# Shaping a nanobody against an Actinomycetes efflux protein

A lone arginine brings a positive charge to an otherwise largely uncharged site of short strands and loops. The target is a transmembrane efflux protein from Actinomycetes, possibly just one domain of it, and the binder is a nanobody. All structures and binding effects described here are computed, and none has been tested by experiment.

Target sequence: MLRGTVRARGGRPVEDARVTLLDAAGNVVDSLTTEADGSFRFVDLSSGEYTVIAAGYPPVATVLQVAGGGRTERDLLLGHED

Starting nanobody: QVQLQESGGGLVQAGGSLRLSCAASGSLSDFLKVGWYRQAPGKLRELVAAIYTADYIKYADSVKGRFTISRDNAKNTVYLQMNSLKAEDTAVYYCNALSFPGGRKYEYWGQGTQVTVSS

Numbering runs sequentially along each chain and follows no antibody scheme. The arginine is the target's R18. At the start, the binder's CDR2 loop lies across the target's T20, L22 and I53, its CDR3 loop meets the target's V28, D30 and S31, and its framework residue Y37 hydrogen-bonds to the target's N27. Every substitution is in the binder, and each step is compared with the best design so far.

## CDR1 and CDR2 beside the arginine

What does L32D do in CDR1? It comes out behind in the prediction and is not kept. The leucine only grazes the target's R18 and S31, whereas the aspartate forms a salt bridge with the first and a hydrogen bond with the second. The binder's F100 also reaches the target's V28. These favorable-looking contacts do not explain the loss.

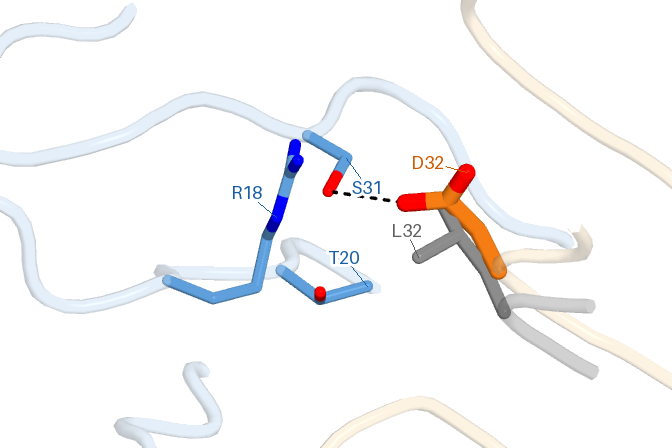
L32D near the target's R18, T20 and S31, with the old side chain gray, the new one orange and target residues blue. Each close-up shows one of several predicted models, with close polar atoms joined by dashes; the discussion ignores those that don't recur across predictions.

What happens with L32D/T53I, which also changes CDR2? The predicted effect is positive, and both substitutions carry forward. The aspartate makes the same bonds as before. At binder position 53, threonine touches the target's R18 and hydrogen-bonds to T20; isoleucine gives up that bond but rests against the target's R18, V19, T20, I53 and A55. The binder's L47 and F100 also pick up the target's G26 and V28, respectively. Since L32D alone loses, the gain points to T53I, probably through fuller nonpolar contact.

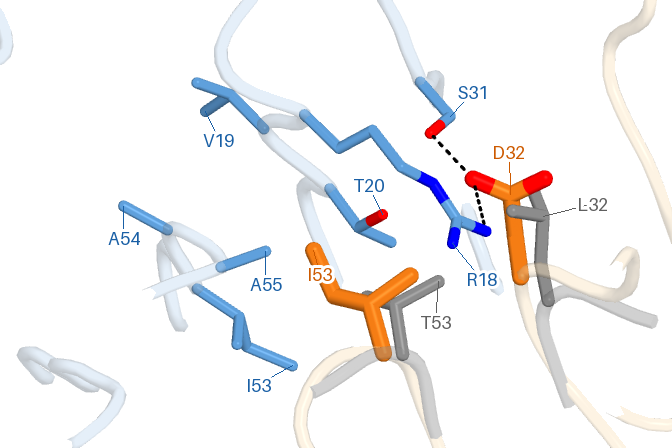
L32D/T53I among the target's R18, V19, T20, S31, I53, A54 and A55.

## The CDR2 face and its neighbors

How does Y52S fare? It brings a large predicted loss and is dropped. The tyrosine lies against the target's L22, V28 and I53 and hydrogen-bonds to the backbone of G26. With serine, the binder cannot be placed reliably. So short a side chain presumably can neither cover that hydrophobic patch nor reach the backbone.

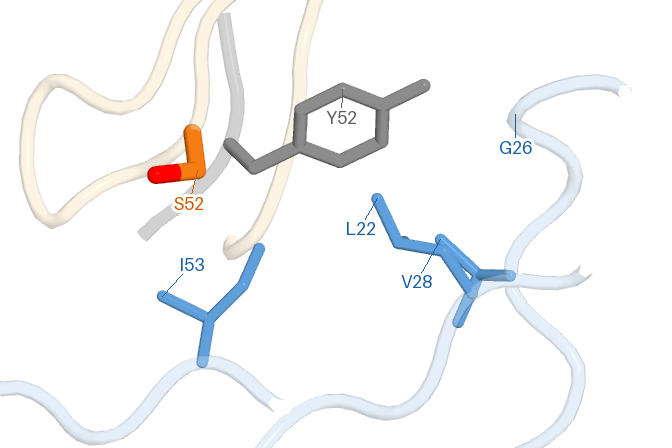
Y52S laid onto the earlier design's pose, with the target's L22, G26, V28 and I53.

What is the effect of Y56F? The prediction is essentially unchanged, so tyrosine stays. Either ring contacts the target's T51, I53 and A61, which suggests that the hydroxyl contributes little here.

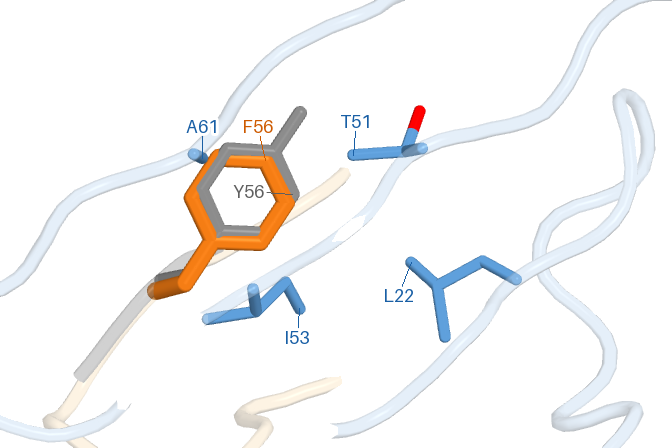
Y56F beside the target's L22, T51, I53 and A61.

Where does F31H/D32H/I53V lead? This step comes out far behind in the prediction and is set aside. Beforehand, the binder's F31 brushes the target's R18, its D32 bonds to R18 and S31, and its I53 covers the adjoining strand surface. The variant has no dependable modeled position. Removing the negative charge and shortening the isoleucine could both matter, but their effects cannot be separated from that of F31H.

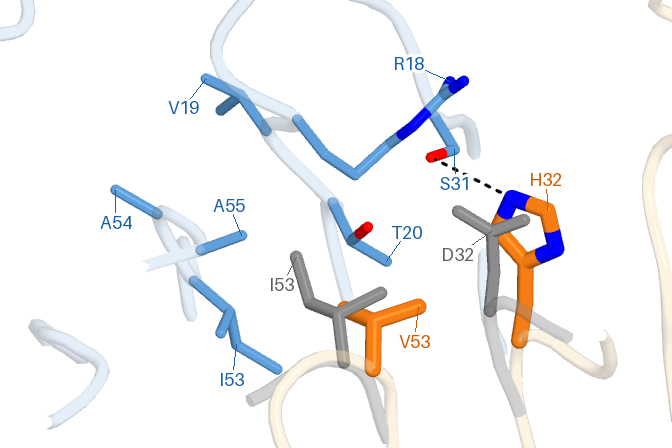
D32H and I53V with the target's R18, V19, T20, S31, I53, A54 and A55.

What about A54V/Y56E? The predicted effect is strongly negative, and neither is kept. The binder's A54 sits against the target's A55 and P59, and its Y56 against the target's T51, I53 and A61. No trustworthy arrangement emerges for the variant. Valine may crowd the loop, or glutamate may bring charge onto a largely nonpolar surface.

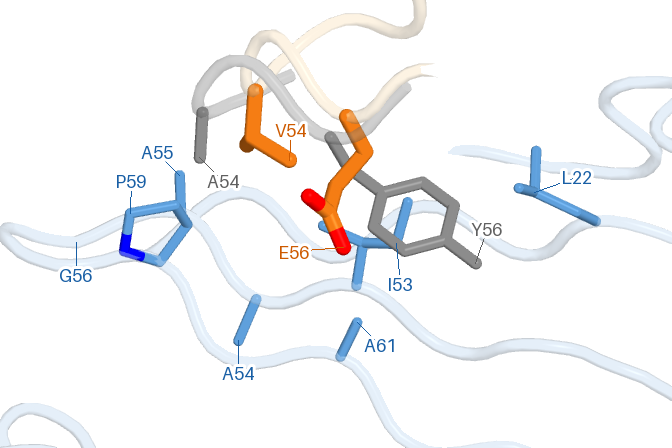
A54V/Y56E near the target's L22, I53, A54, A55, G56, P59 and A61.

## Across the CDR loops

What does S99L do in CDR3? The predicted effect is neutral, and serine remains. Neither side chain keeps a steady contact with the target. Elsewhere, a backbone hydrogen bond appears between the binder's D30 and the target's R18, without a clear benefit.

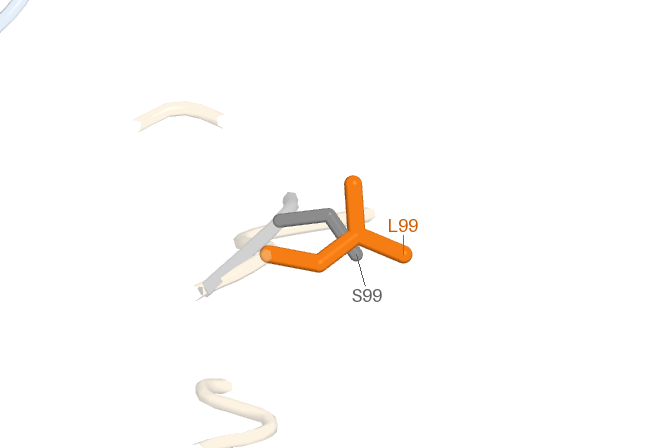
S99L, with no target residue close enough to be drawn.

How does the site respond to I53Y? The result is a predicted loss, so isoleucine stays. Tyrosine still touches the target's R18 and A55 but loses V19, T20 and I53. Its long, flat ring apparently fits this surface less well than a compact branched side chain.

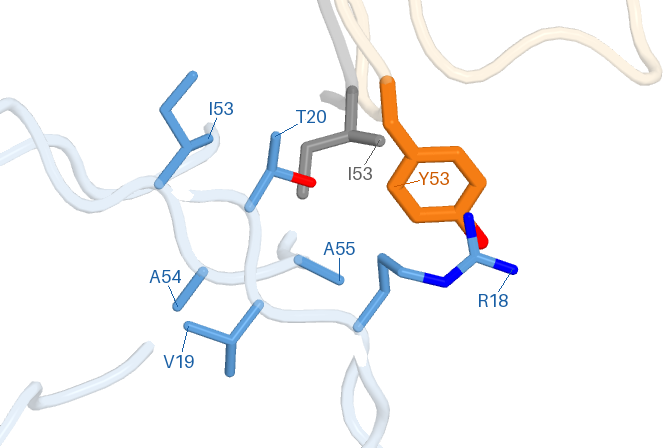
I53Y with the target's R18, V19, T20, I53, A54 and A55.

And Y52W? It comes out far behind in the prediction and is discarded. Tyrosine's contacts with the target's L22, G26, V28 and I53 give way to a complex too uncertain to interpret. Tryptophan is aromatic too, but it is bulkier and has no hydroxyl. Taken with Y52S, this suggests that the position needs tyrosine's particular shape and hydrogen-bonding reach.

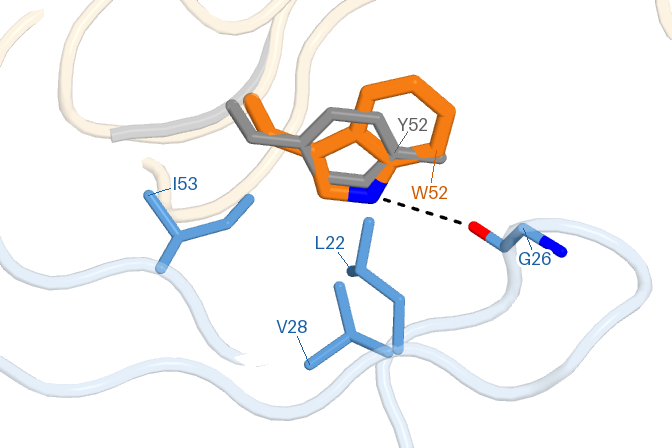
Y52W beside the target's L22, G26, V28 and I53.

What comes of A54S/L98K/F100W? A large predicted loss rules out carrying it forward. The original alanine meets the target's A55 and P59, the leucine its V28, and the phenylalanine its V28, D30 and S31. The variant finds no convincing placement. Polarity at binder position 54, charge at 98 and extra bulk at 100 are all possible causes.

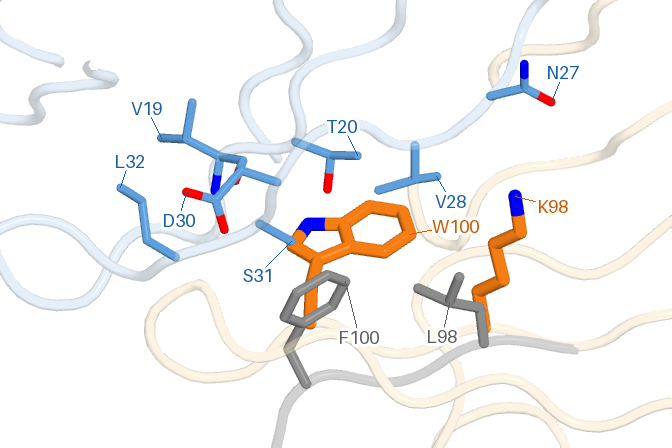
L98K and F100W laid onto the earlier design's pose, with the target's V19, T20, N27, V28, D30, S31 and L32.

How does S29F/Y52W/I53L compare? The predicted effect is again strongly negative, and the step is not adopted. The binder's S29 has no lasting target contact, while its Y52 and I53 span the surface from the target's R18 to V28. How the variant would sit is unresolved. Y52W alone produces a large loss, so little can be learned about the other substitutions.

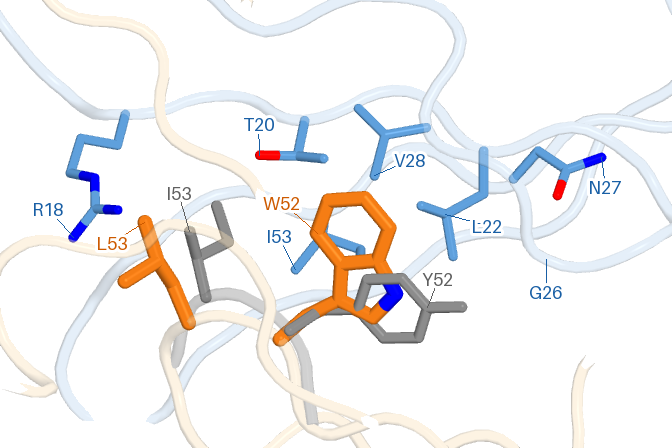
Y52W and I53L laid onto the earlier design's pose, with the target's R18, T20, L22, G26, N27, V28 and I53.

What happens with Y52W/I53L/Y56I? It too comes out far behind in the prediction and is dropped. Tryptophan keeps the target's L22, V28 and I53 but lacks the hydrogen bond to G26. Leucine leaves the target's R18, V19 and T20 and touches its I53, A55 and P59, while the new isoleucine keeps the contacts of the tyrosine it replaces.

The whole binder shifts. Its D32 and Y37 lose their hydrogen bonds to the target's S31 and N27, and its K33 leaves V28. New contacts with the target's R18 and V60 apparently do not compensate, although no single substitution can be blamed for the shift.

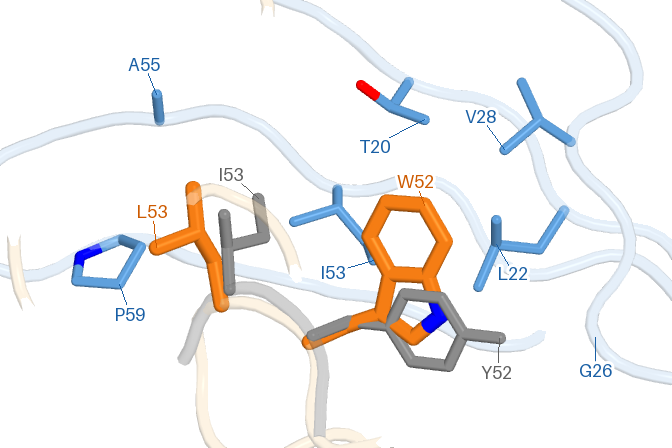
Y52W and I53L, with the old binder laid onto the new pose, near the target's T20, L22, G26, V28, I53, A55 and P59.

What does S29T/I53R bring? It gives a predicted loss and is not retained. Binder position 29 makes no stable target contact with either residue. The new arginine keeps only R18 of the isoleucine's target partners, placing positive charge beside positive charge. Repulsion and lost nonpolar contact are the likely causes, though S29T is not tested separately.

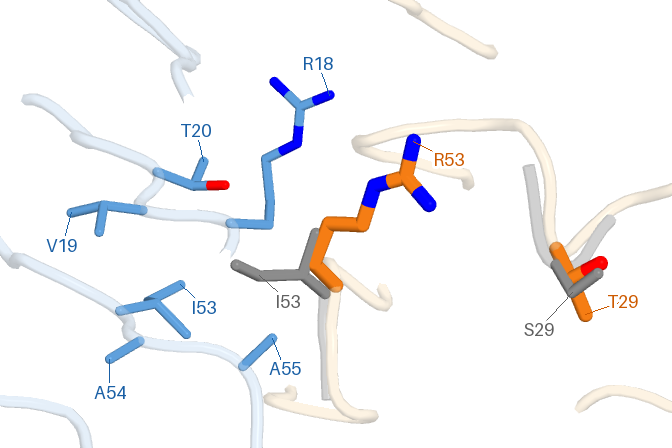
S29T/I53R, shown with the target's R18, V19, T20, I53, A54 and A55.

## Around the target's V28 and the rim of the site

How does K33S/L98V/F100V fare? It comes out ahead in the prediction, and all three substitutions join the best design so far. At binder position 33, lysine lies against the target's V28, while serine just skims it. V98 keeps the leucine's contact with that residue, and V100 retains the target's S31 but lets go of V28 and D30. Reduced contact does not readily explain a gain. Smaller side chains may relieve crowding, but the credit belongs to the set.

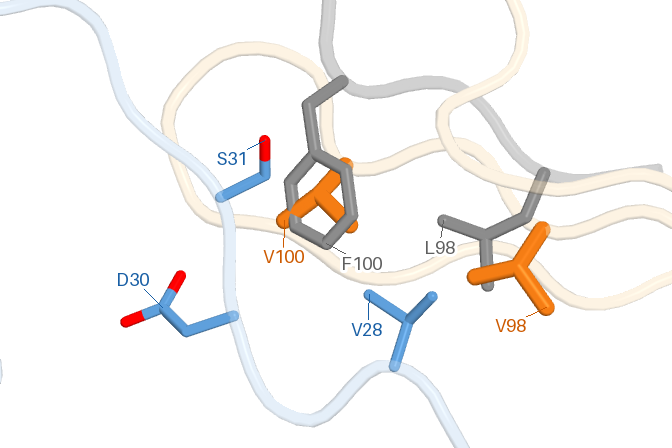
L98V and F100V beside the target's V28, D30 and S31.

What does Y56F do in this background? Once more the prediction hardly moves, and tyrosine stays. Both rings now touch the target's I53 and A61, again suggesting that the hydroxyl is dispensable.

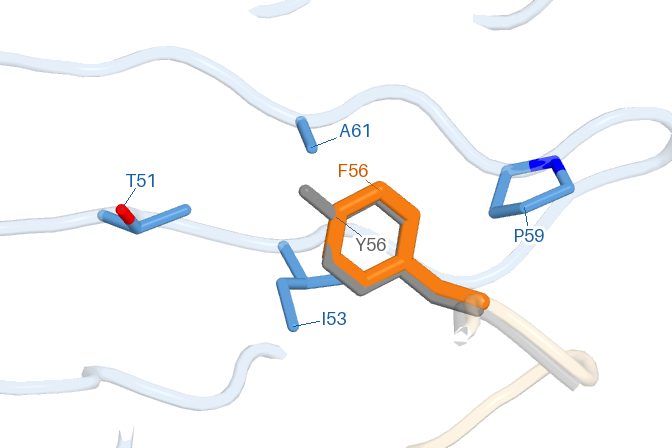
Y56F near the target's T51, I53, P59 and A61.

And S99L in this background? This time there is a predicted gain, and leucine carries forward. As before, neither residue steadily touches the target, and the backbone hydrogen bond between the binder's D30 and the target's R18 appears. That bond also accompanies the earlier neutral result, so the contacts do not explain the difference. The leucine may influence the shape of CDR3 in a way that depends on its neighbors, now both valines.

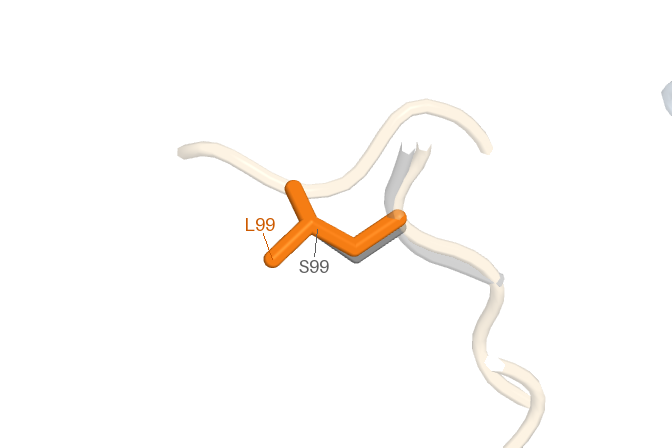
S99L, shown without target residues because none is near enough.

What follows from S33R/G103A? The predicted effect is strongly negative, and neither is kept. Where serine skims the target's V28, arginine hydrogen-bonds to the backbone of G26. At binder position 103, glycine's faint contact with the target's D30 disappears with alanine. The binder's Y37 loses its bond to the target's N27, its V98 leaves V28, and its D32 trades close packing against S31 for V28. The long arginine may disturb its neighbors, or alanine may restrict a bend that glycine allows.

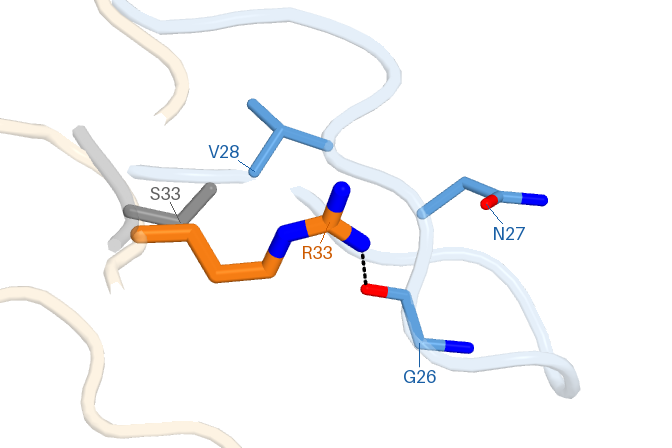
S33R with the target's G26, N27 and V28.

What does D30W do in CDR1? The prediction stays about level, so aspartate remains. The backbone hydrogen bond to the target's R18 gives way to a glancing touch. The binder's D32 and V100 exchange packing against the target's S31 for V28, with V100 also reaching V29, while its V98 loses V28. These changes may simply offset one another.

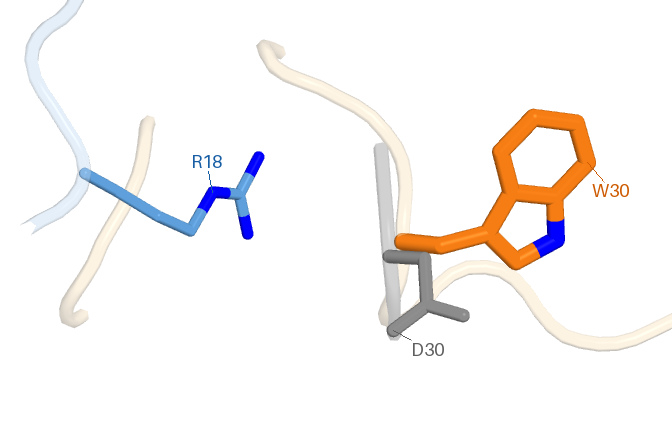
D30W beside the target's R18.

## The whole interface

The best design overall carries L32D/K33S/T53I/L98V/S99L/F100V. It comes out far ahead of the starting nanobody in the prediction, with moderate confidence in the modeled interface.

Final nanobody: QVQLQESGGGLVQAGGSLRLSCAASGSLSDFDSVGWYRQAPGKLRELVAAIYIADYIKYADSVKGRFTISRDNAKNTVYLQMNSLKAEDTAVYYCNAVLVPGGRKYEYWGQGTQVTVSS

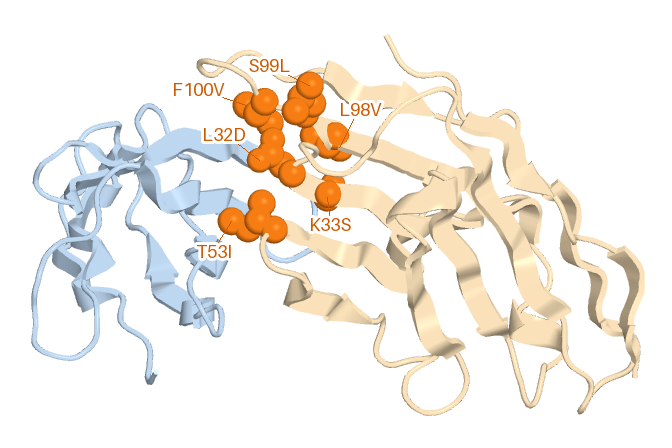
The final complex, with the target pale blue, the binder pale orange and side chains that differ from the start as orange spheres.

The predictions favor an interface built around the binder's CDR2. Position 52 calls for tyrosine, which covers the target's L22, V28 and I53 and bonds to the G26 backbone. Position 53 does best with isoleucine, lying over the target's R18, V19, T20, I53 and A55. Position 56 accepts tyrosine or phenylalanine. Alanine fits position 54, although its replacements appear only in combinations.

Polar contacts surround this core. The binder's D32 pairs with the target's R18 and S31, but is part of a predicted gain only alongside T53I. The binder's D30 backbone meets the target's R18, its Y37 bonds to N27, and its K105 bonds to the V28 backbone. Near the target's V28 and S31, the predictions favor smaller binder side chains as a set, with serine at 33 and valines at 98 and 100, and then leucine at 99.

They argue against serine or tryptophan at binder position 52, tyrosine or a positive charge at 53, and the combination of arginine at 33 with alanine at 103. On this target, a new salt bridge or hydrogen bond is not enough to ensure a predicted gain.